# Mutations in a minibinder against a DUF2867 domain-containing protein

The target is a DUF2867 domain-containing protein from Alphaproteobacteria.

Target sequence: MPPNSFGRAATARIQILAPAKELDFLDTQSIVLPVPVTPLAAWNIMHARPLPGMKLAVRLRDAISACFGVKRIGGISRTPKAAVKTGDKLDFFLVEALSDEVLTLTVRDRHLDVMTCVSSNSGVLSVTSSVKTHNLFGRVYMIPVRPAHRLIVARTLKRLQQELERRALGG

Starting binder sequence: QSIIDLLYYLNDHYFIDSGTLDGENITFRFFDRSGTRYTITVTEEEVEAAESLEDFVRRKIREEN

Computed backbone of the complex, before any changes:
């Protein structure tokens, strides 16, 4: 008897920022987990080290921001590296939901709102990203960001899968 | 029906590989328990008009795979 357990076993819900017609970007990508991990643990593995293209993406973002005005880099950001313990901000992200099945992160500003939802459902981990822009700058900013973001998520999910496969083999 | 309803349906009955919005089109790639892979392309309007997501997905699979 094949149970339809994938959806029923998981109470976690994929979250998106708004109905799709209001979004300027929507992307969901998933992997089958070799071993169980929480969304937060997955996030930490995915972002443990910069990707080769991440430095370029950050430089491009900063250059665009400079052309349109000041981007707040600032504050007391000593080390944006390893995620600090639960209960903290993940750098510039607000943690809106955190459980064993879901991690929802947002950044909201005058140009755009961004949501990243990491969710697990019966051994499948999904990263769902959505963006709503508020002005012309936001819309222009998203043009290069769309393909870059899709690639970055694909690469970080590949990293996660490889690390978890290594752990499953005892490494 | 909405796109989020379709996401839930695919997440409940299949294994989603990816779903990506390009213009008005959202392309989903997913597979079933036997490992058979499917690709369907939908618009929000099509999904909103659907009265049954099961029938809708089955039809899109048949037409596009």
């Amino acid at each position: 008897m094949p149970p339809n357990s994938f959806g029923r076993a998981a109470t976690a819900r994929i979250q998106i920022l708004a109905p799709a017609k209001e979004l300027d970007f929507l992307d969901t990508q998933s992997i089958v987990l070799p071993v169980p991990v929480t969304p937060l643990a997955a996030w930490n593995i995915m972002h443990a080290r910069p990707l080769p293209g991440m430095k370029l993406a950050v430089r491009l973002r900063d250059a665009i921001s400079a052309c349109f005005g000041v981007k707040r880099i600032g504050g007391i950001s000593r080390t944006p590296k390893a995620a600090v313990k639960t209960g903290d901000k993940l750098d510039f992200f607000l943690v809106e939901a955190l459980s064993d099945e879901v991690l929802t992160l947002t950044v909201r500003d005058r140009h755009l709102d961004v949501m990243t939802c990491v969710s697990s459902n019966s051994g499948v981990l999904s990263v769902t990203s959505s963006v709503k822009t508020h002005n012309l700058f936001g819309r222009v900013y998203m043009i290069p960001v769309r393909p870059a973001h899709r690639l970055i998520v694909a690469r970080t999910l590949k990293r996660l899968q490889q690390e978890l496969e290594r752990r499953a083999l005892g490494g | 029906q909405s796109i989020i309803d379709l996401l839930y349906y695919l997440n409940d009955h299949y294994f989603i590989d990816s779903g990506t919005l390009d213009g008005e089109n959202i392309t989903f790639r997913f597979f079933d328990r036997s490992g058979t892979r499917y690709t369907i392309t939908v618009t929000e309007e099509e999904v909103e008009a659907a009265e049954s997501l099961e029938d809708f997905v089955r039809r899109k699979i048949r037409e596009e795979n």

All structures and binding effects described here are computed predictions, not experimental measurements.

## 1. Ile4Gln

Ile4Gln, in the binder's first helix, gives a predicted gain over the starting design. Isoleucine rests against target Ile14 and Ile16. Glutamine keeps the Ile16 contact and hydrogen-bonds to the backbone of Ile14, suggesting that this hydrophobic patch also rewards a polar group able to reach its main chain. The variant becomes the parent for subsequent mutations.

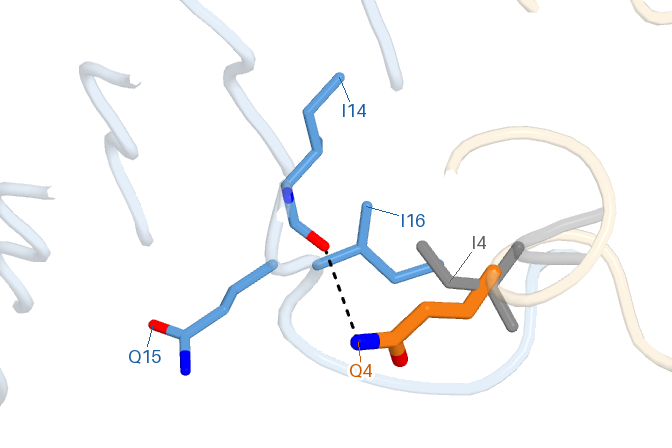
Ile4Gln beside target Ile14, Gln15 and Ile16, with the old side chain gray, the new one orange and target residues blue. Throughout, dashed lines are the polar contacts of just the one model drawn; the text goes by what most predictions agree on, which may be fewer bonds.

## 2. Leu7Pro and Gly19Leu

Combining Leu7Pro in the first helix with Gly19Leu in the first strand produces a large predicted loss. In the parent, Leu7 contacts target Ile14, and Gly19 pairs backbone to backbone with target Thr28. The variant cannot be placed reliably on the target. Proline may disrupt the helix and leucine may crowd the paired strands, but their effects cannot be separated. Neither is kept.

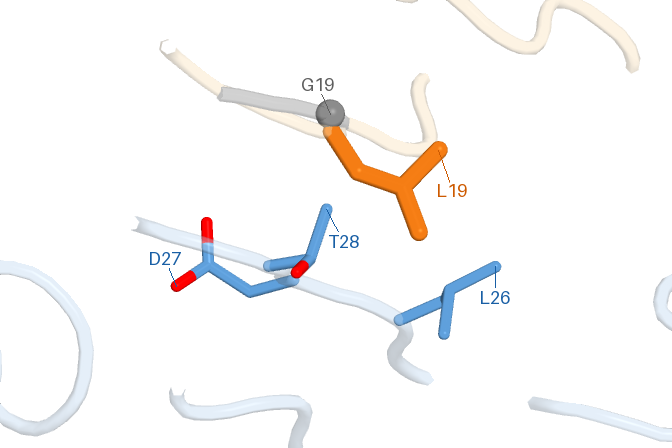
Gly19Leu, with the variant superimposed on the parent's pose, near target Leu26, Asp27 and Thr28.

## 3. Phe15Val

The first-strand variant Phe15Val scores far above the parent and replaces it. Phenylalanine contacts target Val124, whereas valine fits against both Val124 and Val32, although binder Gln4 loses its packing with target Ile16. A compact, β-branched side chain favors strand geometry and probably matches this hydrophobic surface better than an aromatic ring.

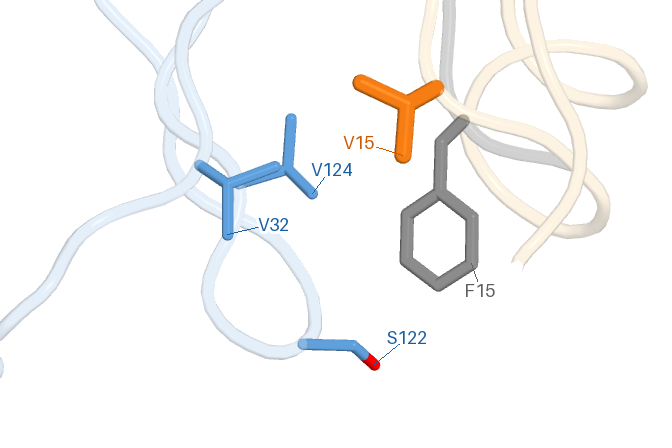
Phe15Val with target Val32, Ser122 and Val124.

## 4. Asp17Ser

Asp17Ser, also in the first strand, leaves the prediction essentially unchanged and is not retained. Both residues only graze target Thr28, Gln29 and Ser30, and contacts elsewhere come and go without net effect. The acidic side chain appears to contribute little here.

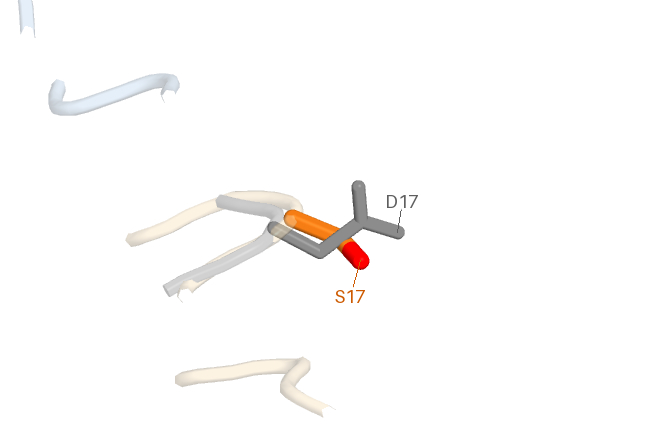
Asp17Ser, with no target residue near enough to be drawn.

## 5. Gln4Met

A large predicted loss follows Gln4Met, so glutamine stays. Methionine lies against target Ile16, but its side chain cannot donate glutamine's hydrogen bond to the target Ile14 backbone. Binder Tyr8 takes up a bond to that backbone, while binder Glu44 loses its contacts with target Pro19 and Ala20. In this parent, the glutamine amide may help seat the binder in a way that the tyrosine bond does not replace.

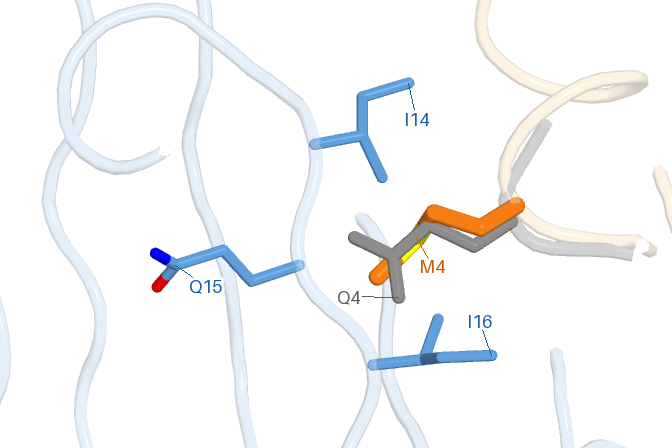
Gln4Met next to target Ile14, Gln15 and Ile16.

## 6. Glu44Asn

With Glu44Asn in the second helix, the variant scores about level with the parent, which is kept. Glutamate touches target Pro19 and Ala20 and hydrogen-bonds to the backbone of Ala20 and Lys21. The shorter asparagine only rests against target Lys21. The contacts do not explain why losing these bonds costs so little.

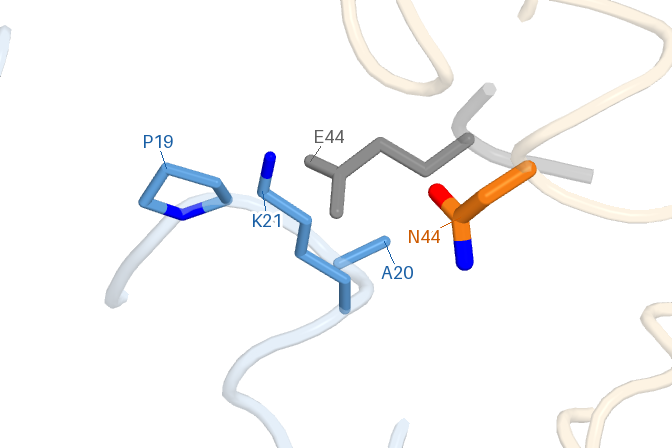
Glu44Asn with target Pro19, Ala20 and Lys21.

## 7. Gln4Lys and Ile16Gln

The variant carrying Gln4Lys and the first-strand mutation Ile16Gln scores far below the parent and is dropped. Binder Lys4 lacks the hydrogen bond to target Ile14, and binder Gln16 lacks the backbone bonds that isoleucine makes with target Ser30. Neighboring binder Val15 also leaves target Val124. Removing a β-branched residue may loosen the strand, but either mutation could account for the loss.

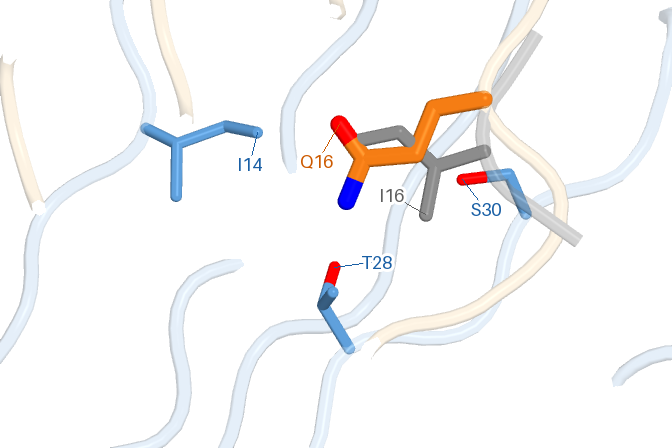
Binder Ile16Gln near target Ile14, Thr28 and Ser30.

## 8. Tyr8Asn and Glu45Asp

Together, Tyr8Asn in the first helix and Glu45Asp in the second yield a predicted gain, and both carry forward. Asparagine preserves tyrosine's contact with target Ile14 and adds a hydrogen bond to its backbone. Binder Gln4 gives up its own bond there and packs against target Ile14 and Ile16. Where Glu45 has no persistent partner, Asp45 forms a salt bridge with target Lys21. Both changes are chemically plausible contributors, and neither is tested alone.

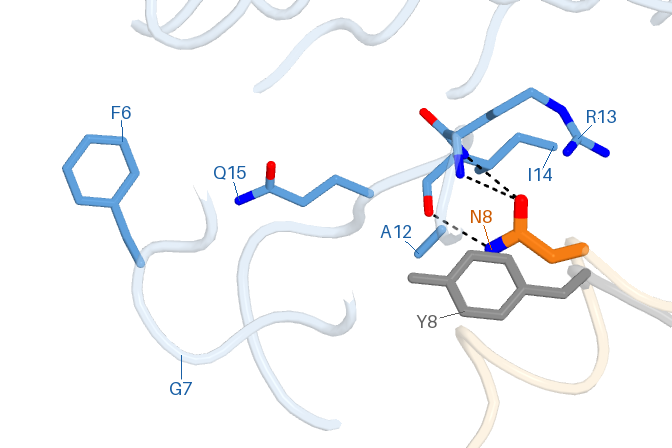
Tyr8Asn among target residues including Ala12, Arg13, Ile14 and Gln15.

## 9. Gly19Tyr

Gly19Tyr causes a large predicted loss against the new parent and is rejected. Glycine pairs with the backbone of target Thr28, whereas the tyrosine variant has no dependable modelled binding arrangement. As a single mutation, it shows that position 19 is itself sensitive, probably because the strands approach too closely to accommodate a bulky side chain.

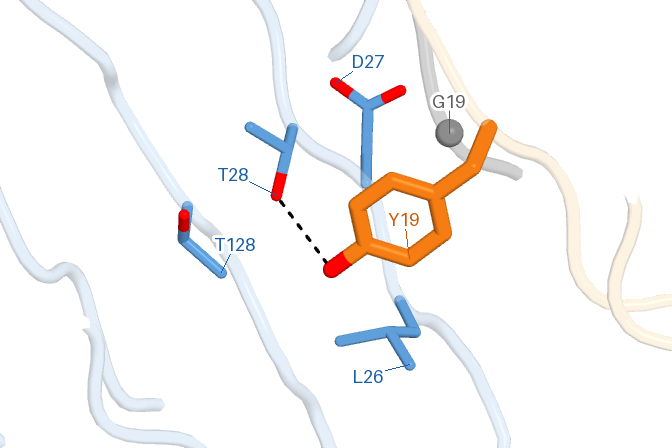
Gly19Tyr with target Leu26, Asp27, Thr28 and Thr128.

## 10. Leu7Gln

Leu7Gln scores far below the parent, so leucine remains in the first helix. Leucine packs against target Ile14 and Thr28. Glutamine still touches Ile14 and hydrogen-bonds to Thr28, but binder Ile16 loses its backbone pairing with target Ser30. The new bond seemingly fails to repay the cost of placing an amide in a site suited to nonpolar packing.

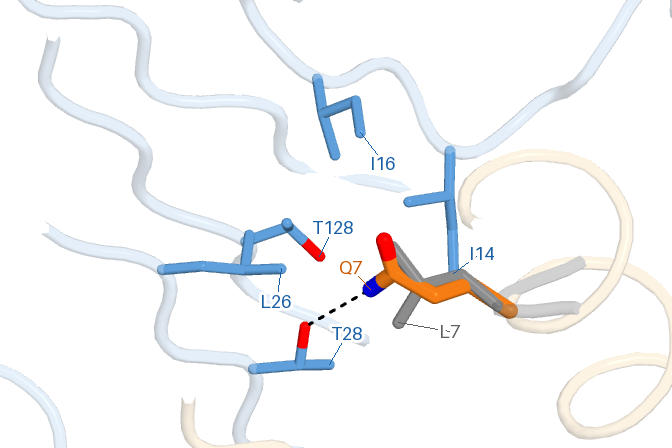
Leu7Gln amid target Ile14, Ile16, Leu26, Thr28 and Thr128.

## 11. Asn8His

Asn8His makes no appreciable difference to the prediction, and the parent stands. Like asparagine, histidine touches target Ile14 and hydrogen-bonds to its backbone, and it additionally reaches target Arg13. The two polar side chains appear to fill the same role.

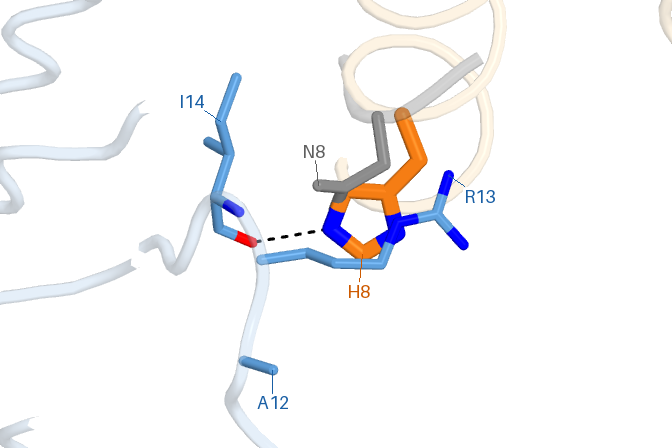
Asn8His beside target Ala12, Arg13 and Ile14.

## 12. Leu7Phe and Gly19Arg

Pairing Leu7Phe with Gly19Arg brings a large predicted loss, and neither is adopted. Phenylalanine retains leucine's contacts with target Ile14 and Thr28. Arginine keeps the backbone pairing with target Thr28, adds a hydrogen bond to that residue and leans on target Leu26. However, the binder shifts, and its Ile3 and Gln4 lose packing along target Ile14 to Ile16. Added bulk at either position may displace it, although the Gly19Tyr result makes position 19 a likely contributor.

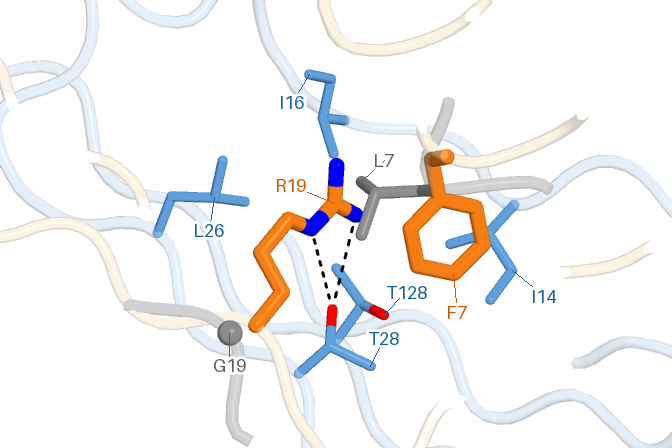
Gly19Arg and Leu7Phe with target Ile14, Ile16, Leu26, Thr28 and Thr128.

## 13. Phe28His

In the binder's second strand, Phe28His is predicted to be neutral and is not carried forward. Phenylalanine only brushes target Thr28, and histidine makes no lasting target contact. Backbone pairing with target Ser30 moves from binder Ile16 to Asp17, among other rearrangements. The position appears peripheral to the interface.

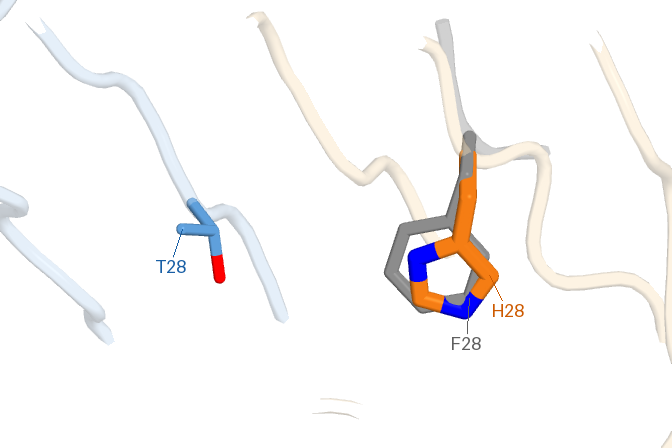
Binder Phe28His near target Thr28.

## 14. Asn11Asp

The first-helix variant Asn11Asp scores on a par with the parent, so asparagine is kept. Both residues touch target Ile14. Aspartate trades a hydrogen bond to target Ser126 for a salt bridge with target Arg13 and bonds to target Asn121. Meanwhile, the binder's first strand loses packing with target Val32 and backbone pairing with target Ser30, which may cancel any benefit from the charge pair.

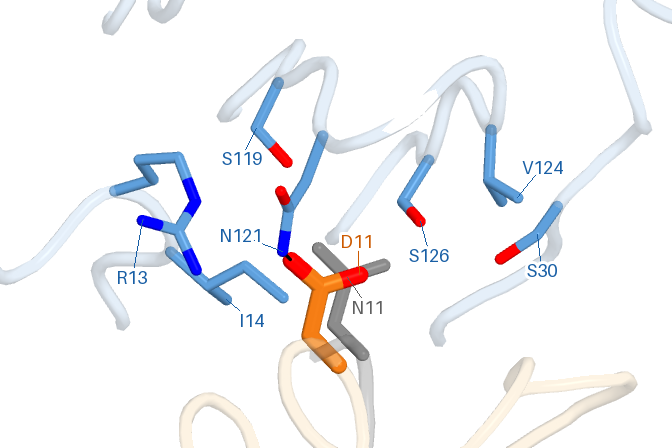
Asn11Asp among target residues including Arg13, Ile14, Asn121 and Ser126.

## 15. Gln4Ala

Neither a gain nor a loss is predicted for Gln4Ala, and the parent is unchanged. Glutamine here lies along target Ile14, Gln15 and Ile16 and bonds to the Ile16 backbone, while alanine scarcely reaches this segment. The tolerance contrasts with the earlier Gln4Met result. Binder Asn8, now bonded to the target Ile14 backbone, may make glutamine dispensable, or a small side chain may simply be easier to accommodate than methionine.

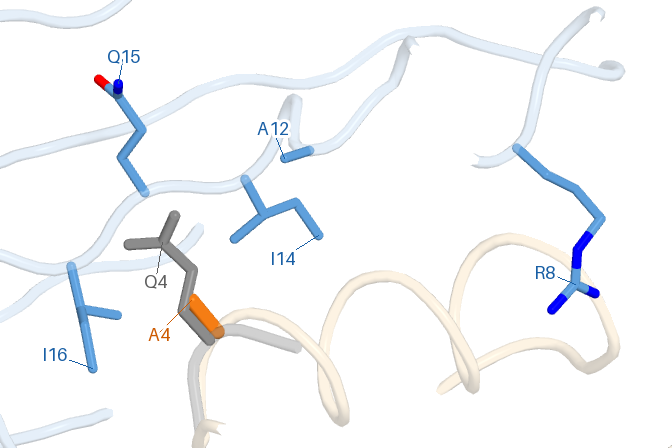
Gln4Ala with target Arg8, Ala12, Ile14, Gln15 and Ile16.

## 16. Leu7Asn

Leu7Asn scores below the parent and is set aside. Asparagine keeps the contact with target Ile14 but replaces leucine's packing against target Thr28 with a hydrogen bond. The predicted loss is smaller than for glutamine, yet both amides point to a preference for a nonpolar side chain here.

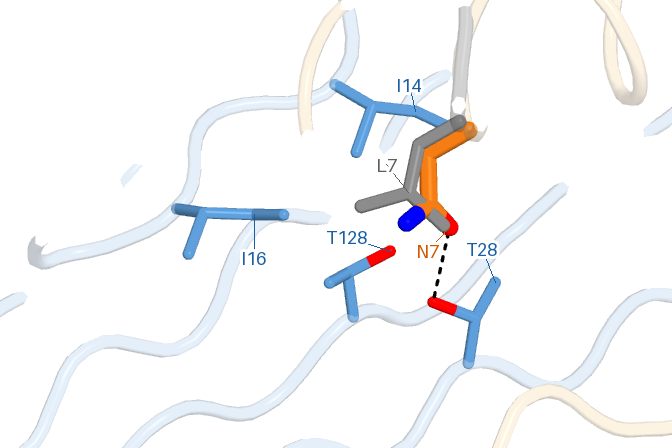
Leu7Asn near target Ile14, Ile16, Thr28 and Thr128.

## 17. Leu7Val and Asp45Arg

Leu7Val combined with Asp45Arg roughly matches the parent and does not replace it. Valine preserves hydrophobic packing, touching target Ile14 and Ile16 where leucine touches Ile14 and Thr28. Arginine forfeits the salt bridge with target Lys21 and finds no stable partner on the target. Unless the mutations offset each other, a smaller aliphatic residue suffices at position 7 and the salt bridge is dispensable.

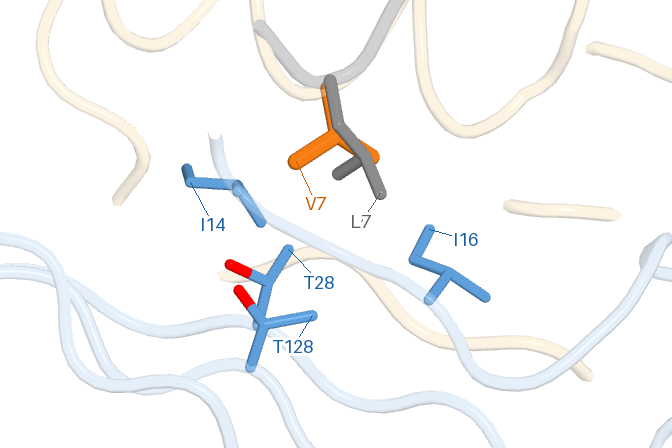
Leu7Val beside target Ile14, Ile16, Thr28 and Thr128.

## The resulting design and what the predictions favor

The best design is variant 8, which carries Ile4Gln, Tyr8Asn, Phe15Val and Glu45Asp. It scores far above the starting design, and its interface is predicted with confidence.

Final binder sequence: QSIQDLLNYLNDHYVIDSGTLDGENITFRFFDRSGTRYTITVTEDEVEAAESLEDFVRRKIREEN

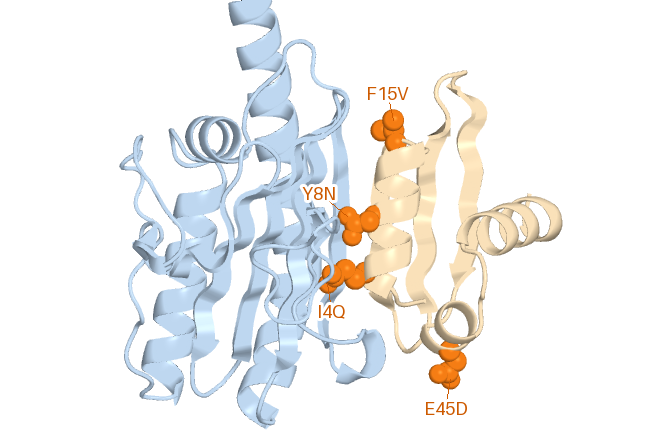
The final complex, with the target pale blue, the binder pale orange and side chains that differ from the start as orange spheres.

The predictions favor a binder strand paired closely with the target's, joining binder Ile16, Gly19 and Leu21 to the backbone of target Ser30, Thr28 and Leu26. Glycine is preferred at position 19, where every variant with a bulky replacement scores far below its parent. At position 15, compact valine suits target Val32 and Val124 much better than phenylalanine.

On the binder's first helix, they favor an aliphatic residue at position 7 against target Ile14, and asparagine or histidine at position 8 to bond with that residue's backbone. Glutamine is favored at position 4, although alanine is tolerated in the final background. Acidic binder residues 44, 45 and 48 meet the target around Lys21, but the changes tried at 44 and 45 in variants 6 and 17 have little predicted effect, as do those at 11, 17 and 28.

The predictions argue against bulk at binder position 19, polar amides at position 7, methionine at position 4, and combinations that add contacts while shifting the binder from its seat.